# Designing a nanobody against a nuclear transport factor 2 family protein

The target is a nuclear transport factor 2 family protein from Nitrobacteraceae. The site spans helices, strands and loops, mixing charged side chains with hydrophobic ones.

Target sequence: MTENIRALFDRWERVWHEGRFDLIPDCVGSHYIRHDERGDRTVTRDEYAAELHTVHQDRPGIRVVVYDHSFSTDRAWFRFAFVWPDPTTGEKRSRAGMQSYRIEGGKLAETWITMLNLGTAWADEPQISWTRRKT

Starting nanobody: QVQLQESGGGLVQAGGSLRLSCAASGNIRSISSMGWYRQAPGKEREFVAGIGRVSTWYADSVKGRFTISRDNAKNTVYLQMNSLKPEDTAVYYCAADDFYGAPDYWGQGTQVTVSS

Structure prediction before any mutation:
């Protein structure tokens, strides 16, 4: 159970950080429910893949830096930050936040994300990877 | 810095249509999405519609009646409001976010009044 969720987020990290978009069908369910400050929406896997492609096109070098996580039967919780170079100026930008996921059939089915203001960062040391704490 | 300027508000009879515009200027390449919010007197501001690079999304209360669109050449976002109802009466605000989260930039707002 926890091992299956860990493998899922190891793959999801490779999508984000290594550009392995070919792995998206093994990470995201056929439909993916998303909740944030702009309301709720359901996207198909293909729609979300297209959105993720544009994120990386617009912000080459974007990272999702994880500071802590918790896994349970079908849930994952992350404290994290987005870090990216401003596409116009190259200035380092960041936004700290938290995200949780519901897992169904070994894939992302639903997520809740909340972000602090632009320019925020967590003060503590990040994890080695999304699923591995620094010991 | 990003500046947002709304236009197109006004008075319209129930069942009518209006089109709002929002022109963006400044560091517009930093914006990931834009959208519309509204605030009726005595109410909290609520999300109406959003538009990103490849997607649009809507509050349930406006789905099927409102359409958000973008003209990238003009850096302008539009909200086409059809089948207007008195409960759509509000100040409509354009908003933009740098990347994810609550909007980072807001316009001054434009009044929409729907009379019965």
């Amino acid at each position: 159970m926890t091992e299956n969720i860990r493998a899922l987020f190891d793959r999801w990290e490779r999508v984000w950080h290594e550009g392995r978009f070919d792995l998206i069908p093994d990470c995201v369910g056929s439909h993916y429910i998303r909740h944030d400050e702009r309301g709720d929406r359901t996207v198909t896997r293909d729609e979300y893949a297209a959105e993720l492609h544009t994120v990386h096109q617009d912000r080459p070098g974007i990272r999702v830096v994880v500071y802590d996580h918790s896994f349970s039967t079908d849930r994952a919780w992350f404290r994290f930050a987005f870090v990216w170079p401003d596409p116009t100026t190259g200035e380092k930008r960041s936004r700290a936040g938290m995200q949780s996921y519901r897992i169904e059939g070994g894939k992302l089915a639903e997520t809740w994300i909340t972000m602090l203001n632009l320019g925020t960062a967590w003060a503590d040391e990040p994890q080695i990877s999304w699923t591995r704490r620094k010991t | 810095q990003v500046q947002l300027q709304e236009s197109g508000g006004g008075l319209v009879q129930a069942g009518g249509s209006l089109r709002l515009s929002c022109a963006a200027s400044g560091n517009i390449r930093s914006i990931s999405s834009m959208g519309w919010y509204r605030q009726a007197p005595g109410k909290e501001r609520e999300f109406v519609a959003g538009i990103g690079r490849v997607s649009t999304w809507y509050a349930d209360s406006v789905k099927g009646r409102f359409t958000i669109s973008r003209d990238n050449a003009k850096n302008t976002v539009y909200l086409q409001m059809n089948s207007l109802k008195p409960e759509d009466t509000a100040v409509y605000y354009c908003a933009a976010d740098d990347f994810y989260g609550a909007p980072d930039y807001w316009g001054q707002g434009t009044q929409v009044t729907v009379s019965s």

The site's charged residues include target R38, R41, E51, R93 and R95, and its hydrophobic ones include target I62, F82, W84 and I113. The nanobody meets it mainly through three binding loops, CDR1, CDR2 and CDR3.

All structures and binding effects here are computed predictions, not measurements. Numbering is sequential along each chain rather than by an antibody scheme, and residues belong to the binder unless marked as the target's. Each mutant is made from and compared with the running best, initially the starting nanobody.

## W57E+Y100A

Q: If the W57E+Y100A mutant were made, would it lose grip on the target?

A: Yes, its predicted grip would loosen greatly. W57 in CDR2 lies against target R38 and R41, while Y100 in CDR3 hydrogen-bonds to target R34 and touches target F82 and I113. The mutant cannot be placed reliably on the target. Losing aromatic surface is a plausible cause, but neither substitution can be singled out.

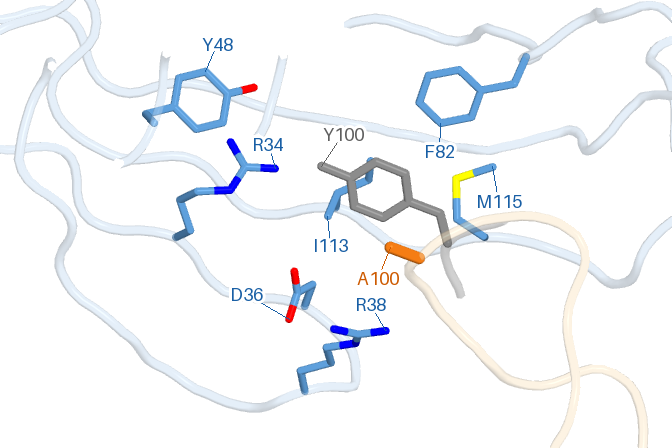
Y100A near target R34, F82 and I113, with the old side chain gray, the new one orange and target residues blue. The close-ups each come from a single predicted structure, whose polar contacts are dashed; the description keeps to bonds found in a majority of the models.

## S55H

Q: Does S55H improve binding to the target?

A: No, it makes predicted binding far worse. S55 in CDR2 hydrogen-bonds to target E51. With histidine there is no dependable bound arrangement, so no new contacts are available to explain the loss.

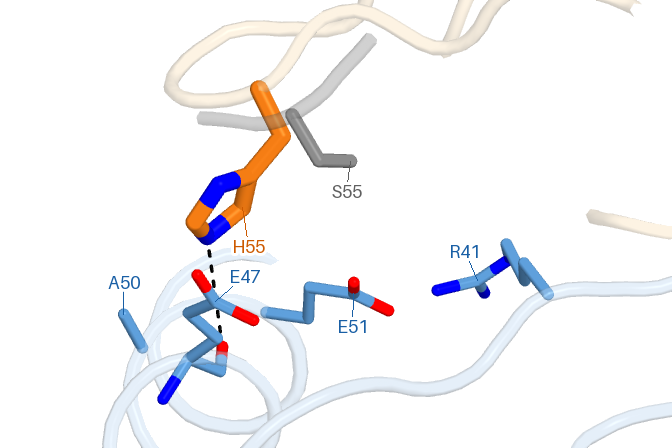
S55H beside target R41, E47 and E51.

## R29K

Q: What does R29K do to the binder's affinity for the target?

A: Nothing meaningful; predicted affinity holds steady. R29 in CDR1 hydrogen-bonds to the backbone of target P87, whereas lysine only grazes that loop. The bond appears to contribute little, and R29 stays.

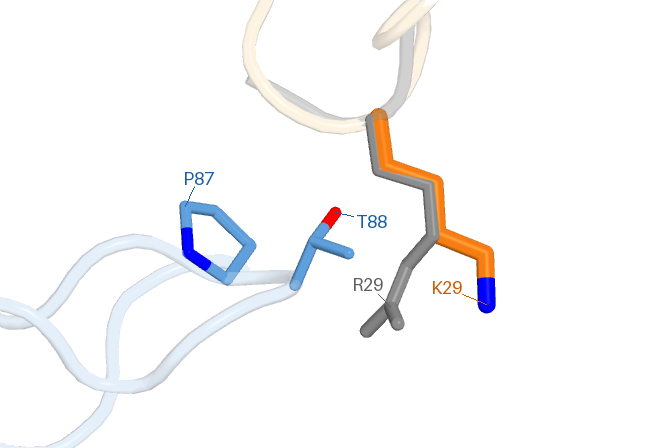
R29K beside target P87 and T88.

## S55Y

Q: Would the S55Y mutant lose grip on the target?

A: No, its modelled grip would tighten, and it becomes the running best. Tyrosine keeps the hydrogen bond to target E51, adds one to target R41, and rests against target R41 and V43. Its long, hydroxyl-tipped ring may bridge helix and strand in a way serine and histidine cannot. The gain comes despite N27 and R29 losing their bonds to target D86, P87 and T88.

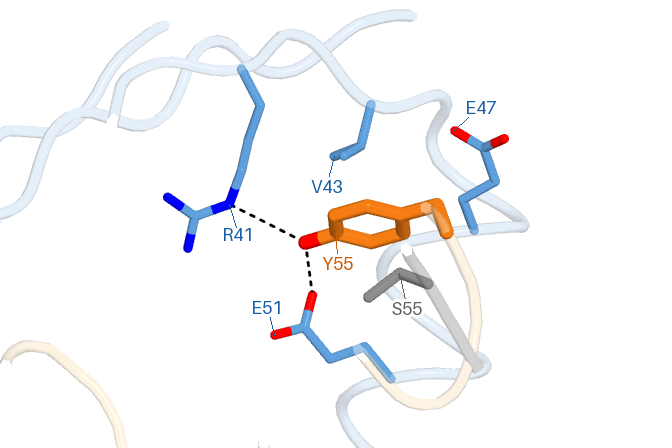
S55Y among target R41, V43, E47 and E51.

## W57Y

Q: Does W57Y improve binding?

A: No, computed binding is far worse. Tryptophan hydrogen-bonds to the backbone of target R38. Tyrosine bonds to target R41 instead, and framework residue F47 loses contact with target R38 and G39. Being aromatic seems insufficient here: tryptophan's shape and ring NH probably help seat this target loop.

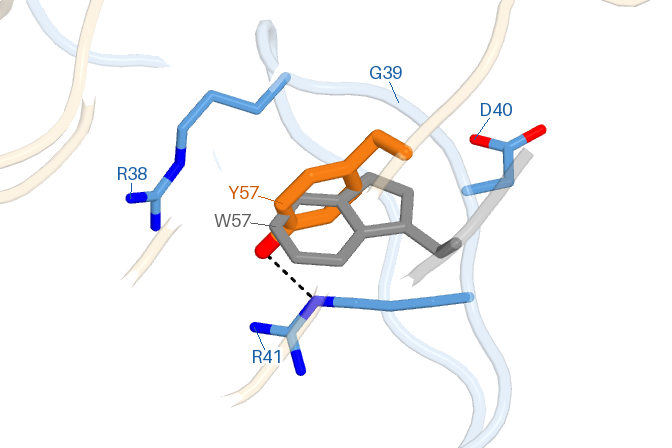
W57Y beside target R38, G39 and R41.

## D98E

Q: What does D98E do to affinity?

A: It raises predicted affinity and is carried forward. In the running best, D98 in CDR3 forms a salt bridge with target R59. Glutamate pairs with target R93 instead, keeping the backbone bond to target R59, while N27 and R29 regain their hydrogen bonds. The extra carbon may position the charge better, despite the like charge of target D86 nearby.

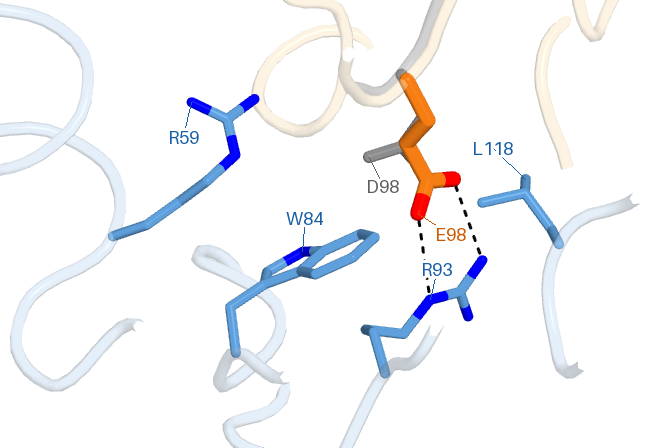
D98E among target R59, R93 and L118.

## S32H+R53K

Q: If S32H+R53K were made, would the binder lose grip?

A: No, its grip is expected to tighten, and both substitutions join the running best. S32 in CDR1 hardly reaches the target, but histidine sits against target E51 and hydrogen-bonds to it. K53 in CDR2 preserves the salt bridge to target D58 while giving up contact with target T54. Y100 also gains contacts with target R34, R38 and I113. The histidine contact may help, though neither substitution is tested alone.

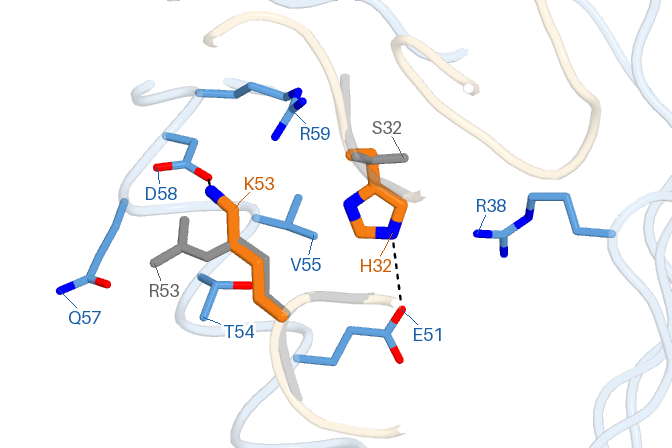
S32H+R53K near target E51, T54 and D58.

## S33G

Q: Does S33G improve binding to the target?

A: No, it makes modelled binding worse. S33 in CDR1 hydrogen-bonds to target R38, while glycine makes no lasting contact. The salt bridge from K53 to target D58 also disappears. The small hydroxyl probably helps hold the target arginine in place.

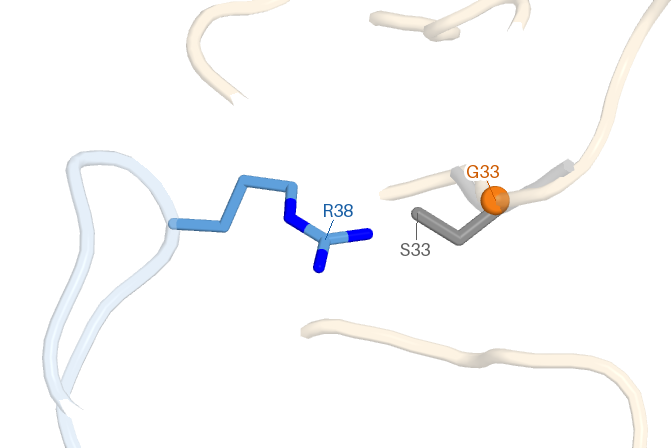
S33G beside target R38.

## S30H+G101L

Q: What does S30H+G101L do to affinity?

A: It lowers computed affinity. H30 retains the backbone bond to target R59 and adds contact with target P87. L101 reaches target F82, I113 and M115, but loses glycine's backbone bond to target E37, and N27 loses its hydrogen bonds too. The added packing apparently fails to repay those losses, though either substitution could be responsible.

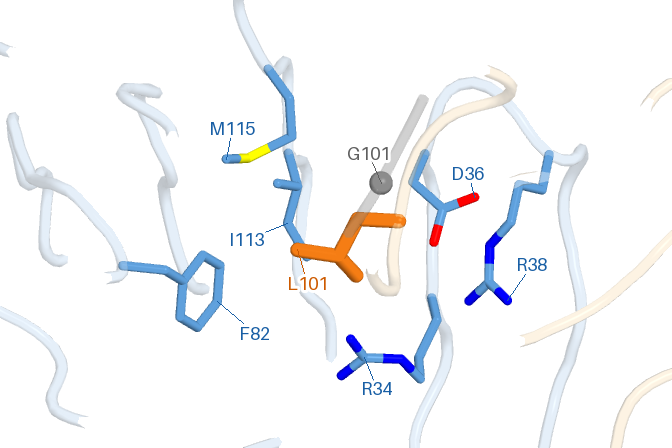
G101L near target F82, I113 and M115.

## S33T+Y58D

Q: Would the S33T+Y58D mutant lose grip?

A: No, its predicted grip stays about the same, and neither substitution is kept. Threonine, unlike glycine, preserves the hydrogen bond to target R38, which supports a role for the hydroxyl. Binder Y58 only brushes target D40 and its replacement makes no stable contact, so little seems at stake there.

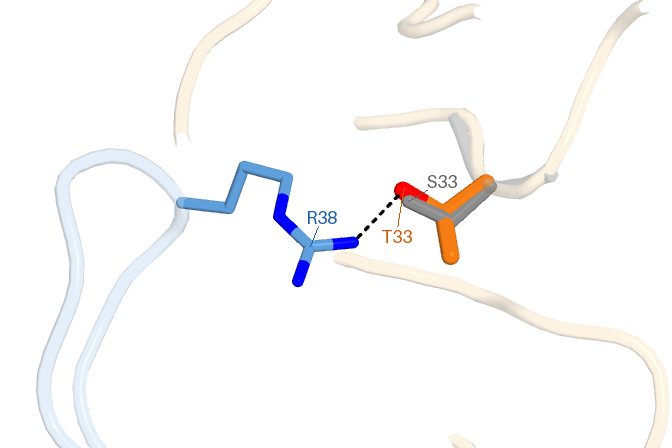
S33T beside target R38.

## Y100V

Q: Does Y100V improve binding?

A: No, it is predicted to be roughly neutral, so Y100 stays. Valine gives up hydrogen bonds to target R34 and R38 but still touches target F82 and I113, while F99 gains contact with target W16. The tyrosine's polar contacts appear dispensable when packing remains.

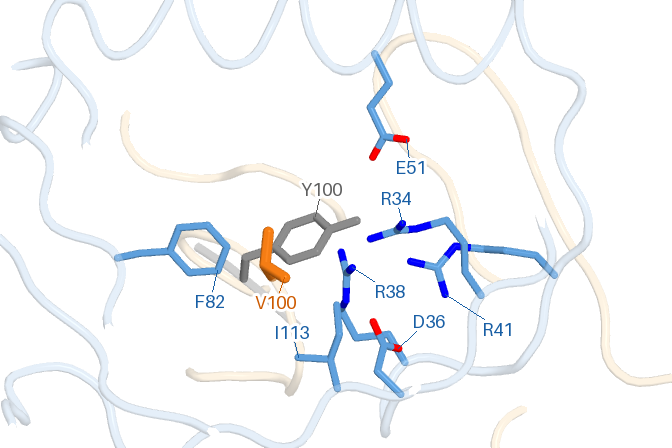
Y100V among target R34, R38, F82 and I113.

## N27L+D97W

Q: What does N27L+D97W do to affinity?

A: It lowers predicted affinity sharply. Leucine cannot make N27's hydrogen bonds to target D86 and T88. In CDR3, tryptophan still leans on target R38 but loses D97's salt bridge to it. Since S55Y comes out ahead without the N27 bonds, the lost charge is the likelier cause, though it is not isolated.

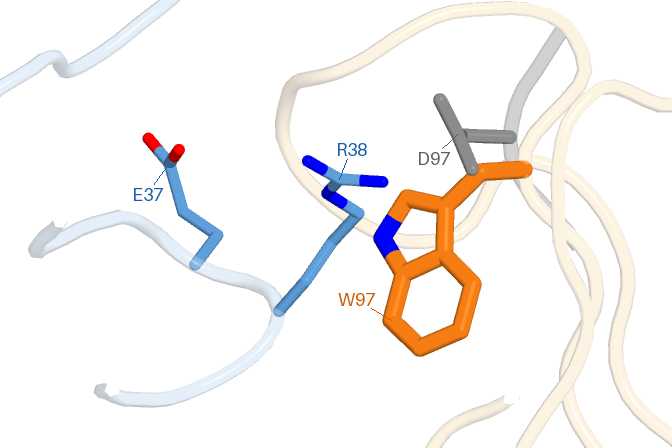
D97W beside target E37 and R38.

## D97E+D104Y

Q: If D97E+D104Y were made, would the binder lose grip?

A: Yes, its computed grip would loosen greatly. E97 keeps the salt bridge to target R38. Y104 in CDR3 still touches target L118 but loses aspartate's salt bridge to target R95. That missing charge pair may explain the drop, although the longer side chain at 97 could also disturb the loop.

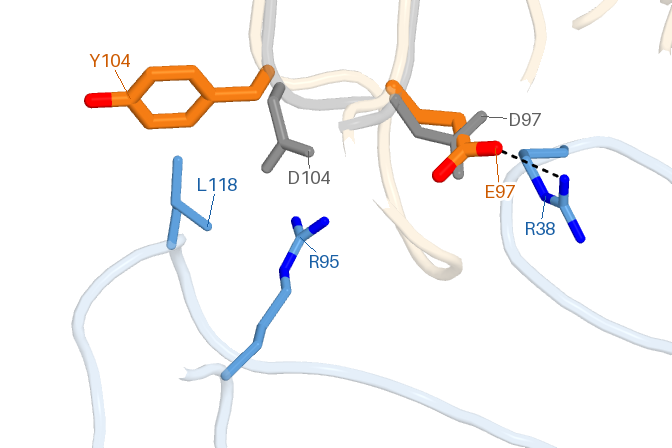
D97E+D104Y near target R38, R95 and L118.

## V54G+W57D

Q: Does V54G+W57D improve binding?

A: No, it makes predicted binding far worse. V54 rests on the helix at target E47, A50 and E51, while W57 covers target G39 and R41 and bonds to the backbone of target R38. Neither replacement holds a contact, so CDR2 probably loses too much fitted surface. Aspartate finds no salt bridge despite the arginines in this region.

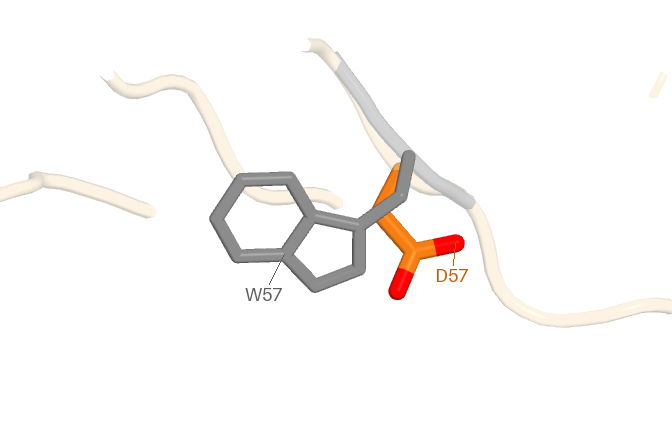
W57D, with the old binder laid onto the new pose and no target residue close enough to draw.

## D97S+E98L

Q: What does D97S+E98L do to affinity?

A: It lowers modelled affinity. Serine scarcely reaches target R38, and leucine loses the salt bridge to target R93 while keeping the backbone bond to target R59 and contact with target L118. Removing both acids probably weakens attraction to this arginine-rich surface, with each one's share unknown.

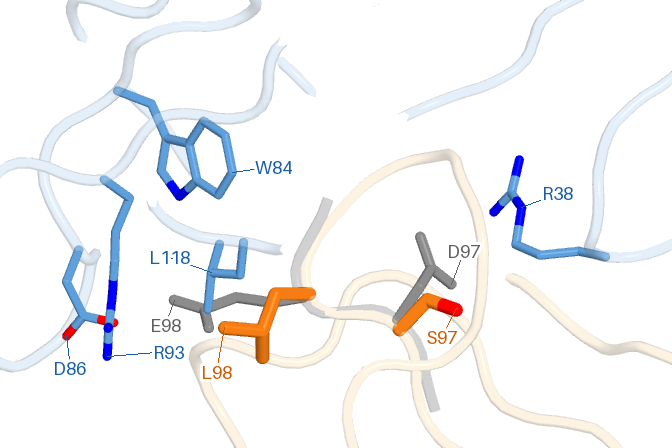
D97S+E98L near target R38, R93 and L118.

## Y55E

Q: Would the Y55E mutant lose grip?

A: Yes, its grip is predicted to loosen greatly. Glutamate gains a salt bridge to target R41 but gives up tyrosine's packing against target V43, E47 and E51. It also puts negative charge beside target E51, which loses its contacts with H32. Repulsion and lost surface likely outweigh the new charge pair.

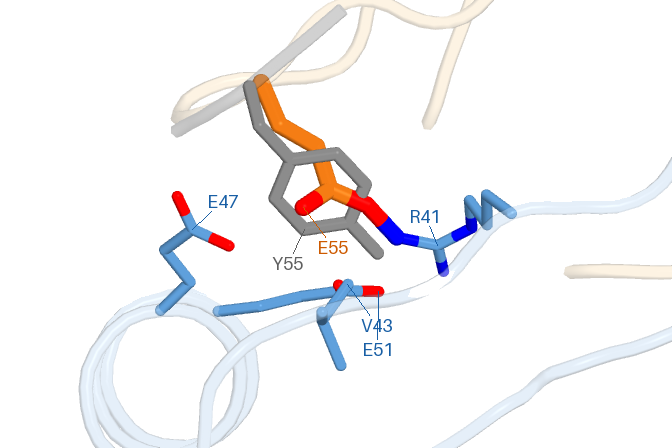
Y55E among target R41, V43, E47 and E51.

## F99Y

Q: Does F99Y improve binding to the target?

A: No, computed binding is worse. F99 in CDR3 sits among target V55, R59, I62, F82 and W84. Tyrosine keeps those neighbors and adds a backbone bond to target R95, but H32 lets go of target E51. Burying a hydroxyl in this largely hydrophobic pocket may be costly.

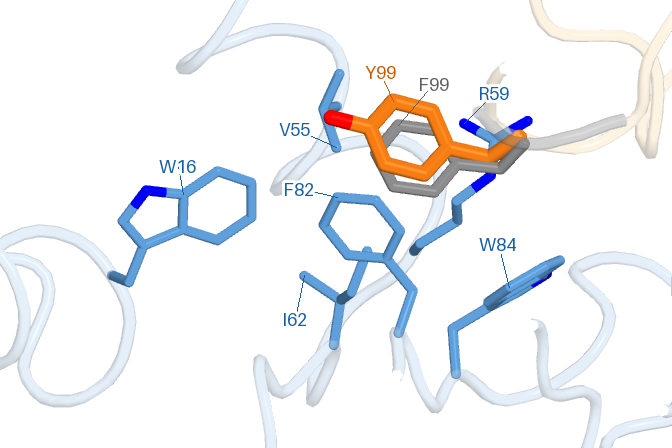
F99Y among target V55, I62, F82 and W84.

## Y100R

Q: What does Y100R do to affinity?

A: Nothing meaningful; predicted affinity holds steady, and Y100 stays. Arginine places positive charge near target R34 and R38, tyrosine's hydrogen-bond partners. It also forms a salt bridge with target E51, bonds to target Y48 and still touches target F82. These gains and penalties plausibly cancel.

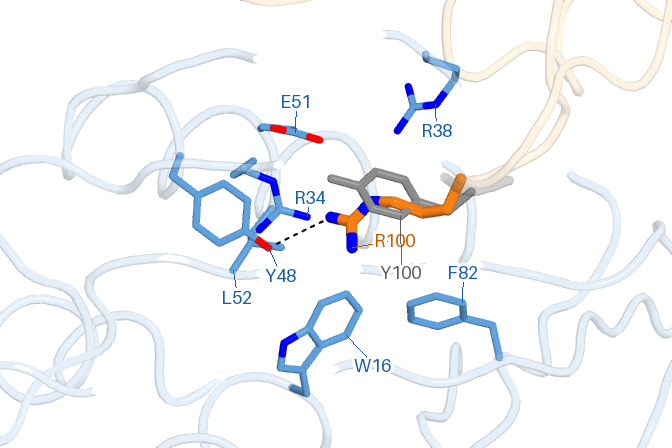
Y100R among target R34, R38, Y48 and E51.

## The resulting design

The overall best is S32H+R53K+S55Y+D98E. It is predicted to bind far better than the starting nanobody, and its interface is modelled with confidence.

Final sequence: QVQLQESGGGLVQAGGSLRLSCAASGNIRSIHSMGWYRQAPGKEREFVAGIGKVYTWYADSVKGRFTISRDNAKNTVYLQMNSLKPEDTAVYYCAADEFYGAPDYWGQGTQVTVSS

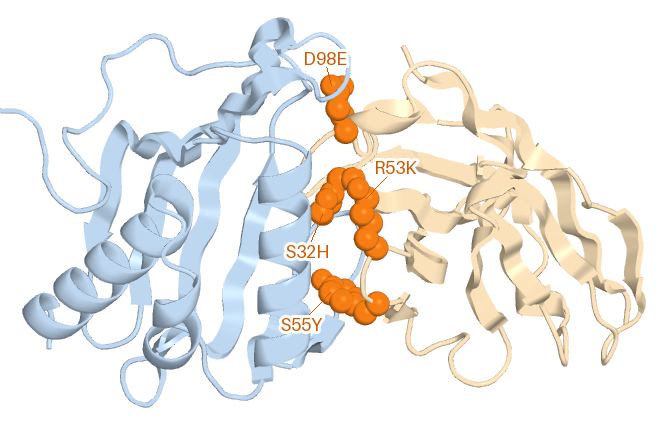
The whole final complex, with the target pale blue, the binder pale orange and side chains that differ from the start as orange spheres.

## What this target wants from a binder

The predictions favor particular aromatic side chains: tyrosine at 55 to span target R41 and E51, tryptophan at 57 against the loop around target R38, and phenylalanine at 99 in the hydrophobic pocket.

They also favor CDR3 acids facing target arginines: D97 with target R38, E98 with target R93, and D104 with target R95. The evidence for 97 and 104 comes only from paired substitutions, as does that for H32, K53, V54 and G101. Position 33 appears to need a small hydroxyl side chain. Positions 29 and 58 seem more forgiving, and 100 accepts tyrosine, valine or arginine, all of which touch target F82.

The predictions argue against histidine or glutamate at 55, glycine at 33, and stripping the CDR3 acids. They also disfavor tyrosine at 57 or 99, where even a swap between aromatic residues weakens modelled binding.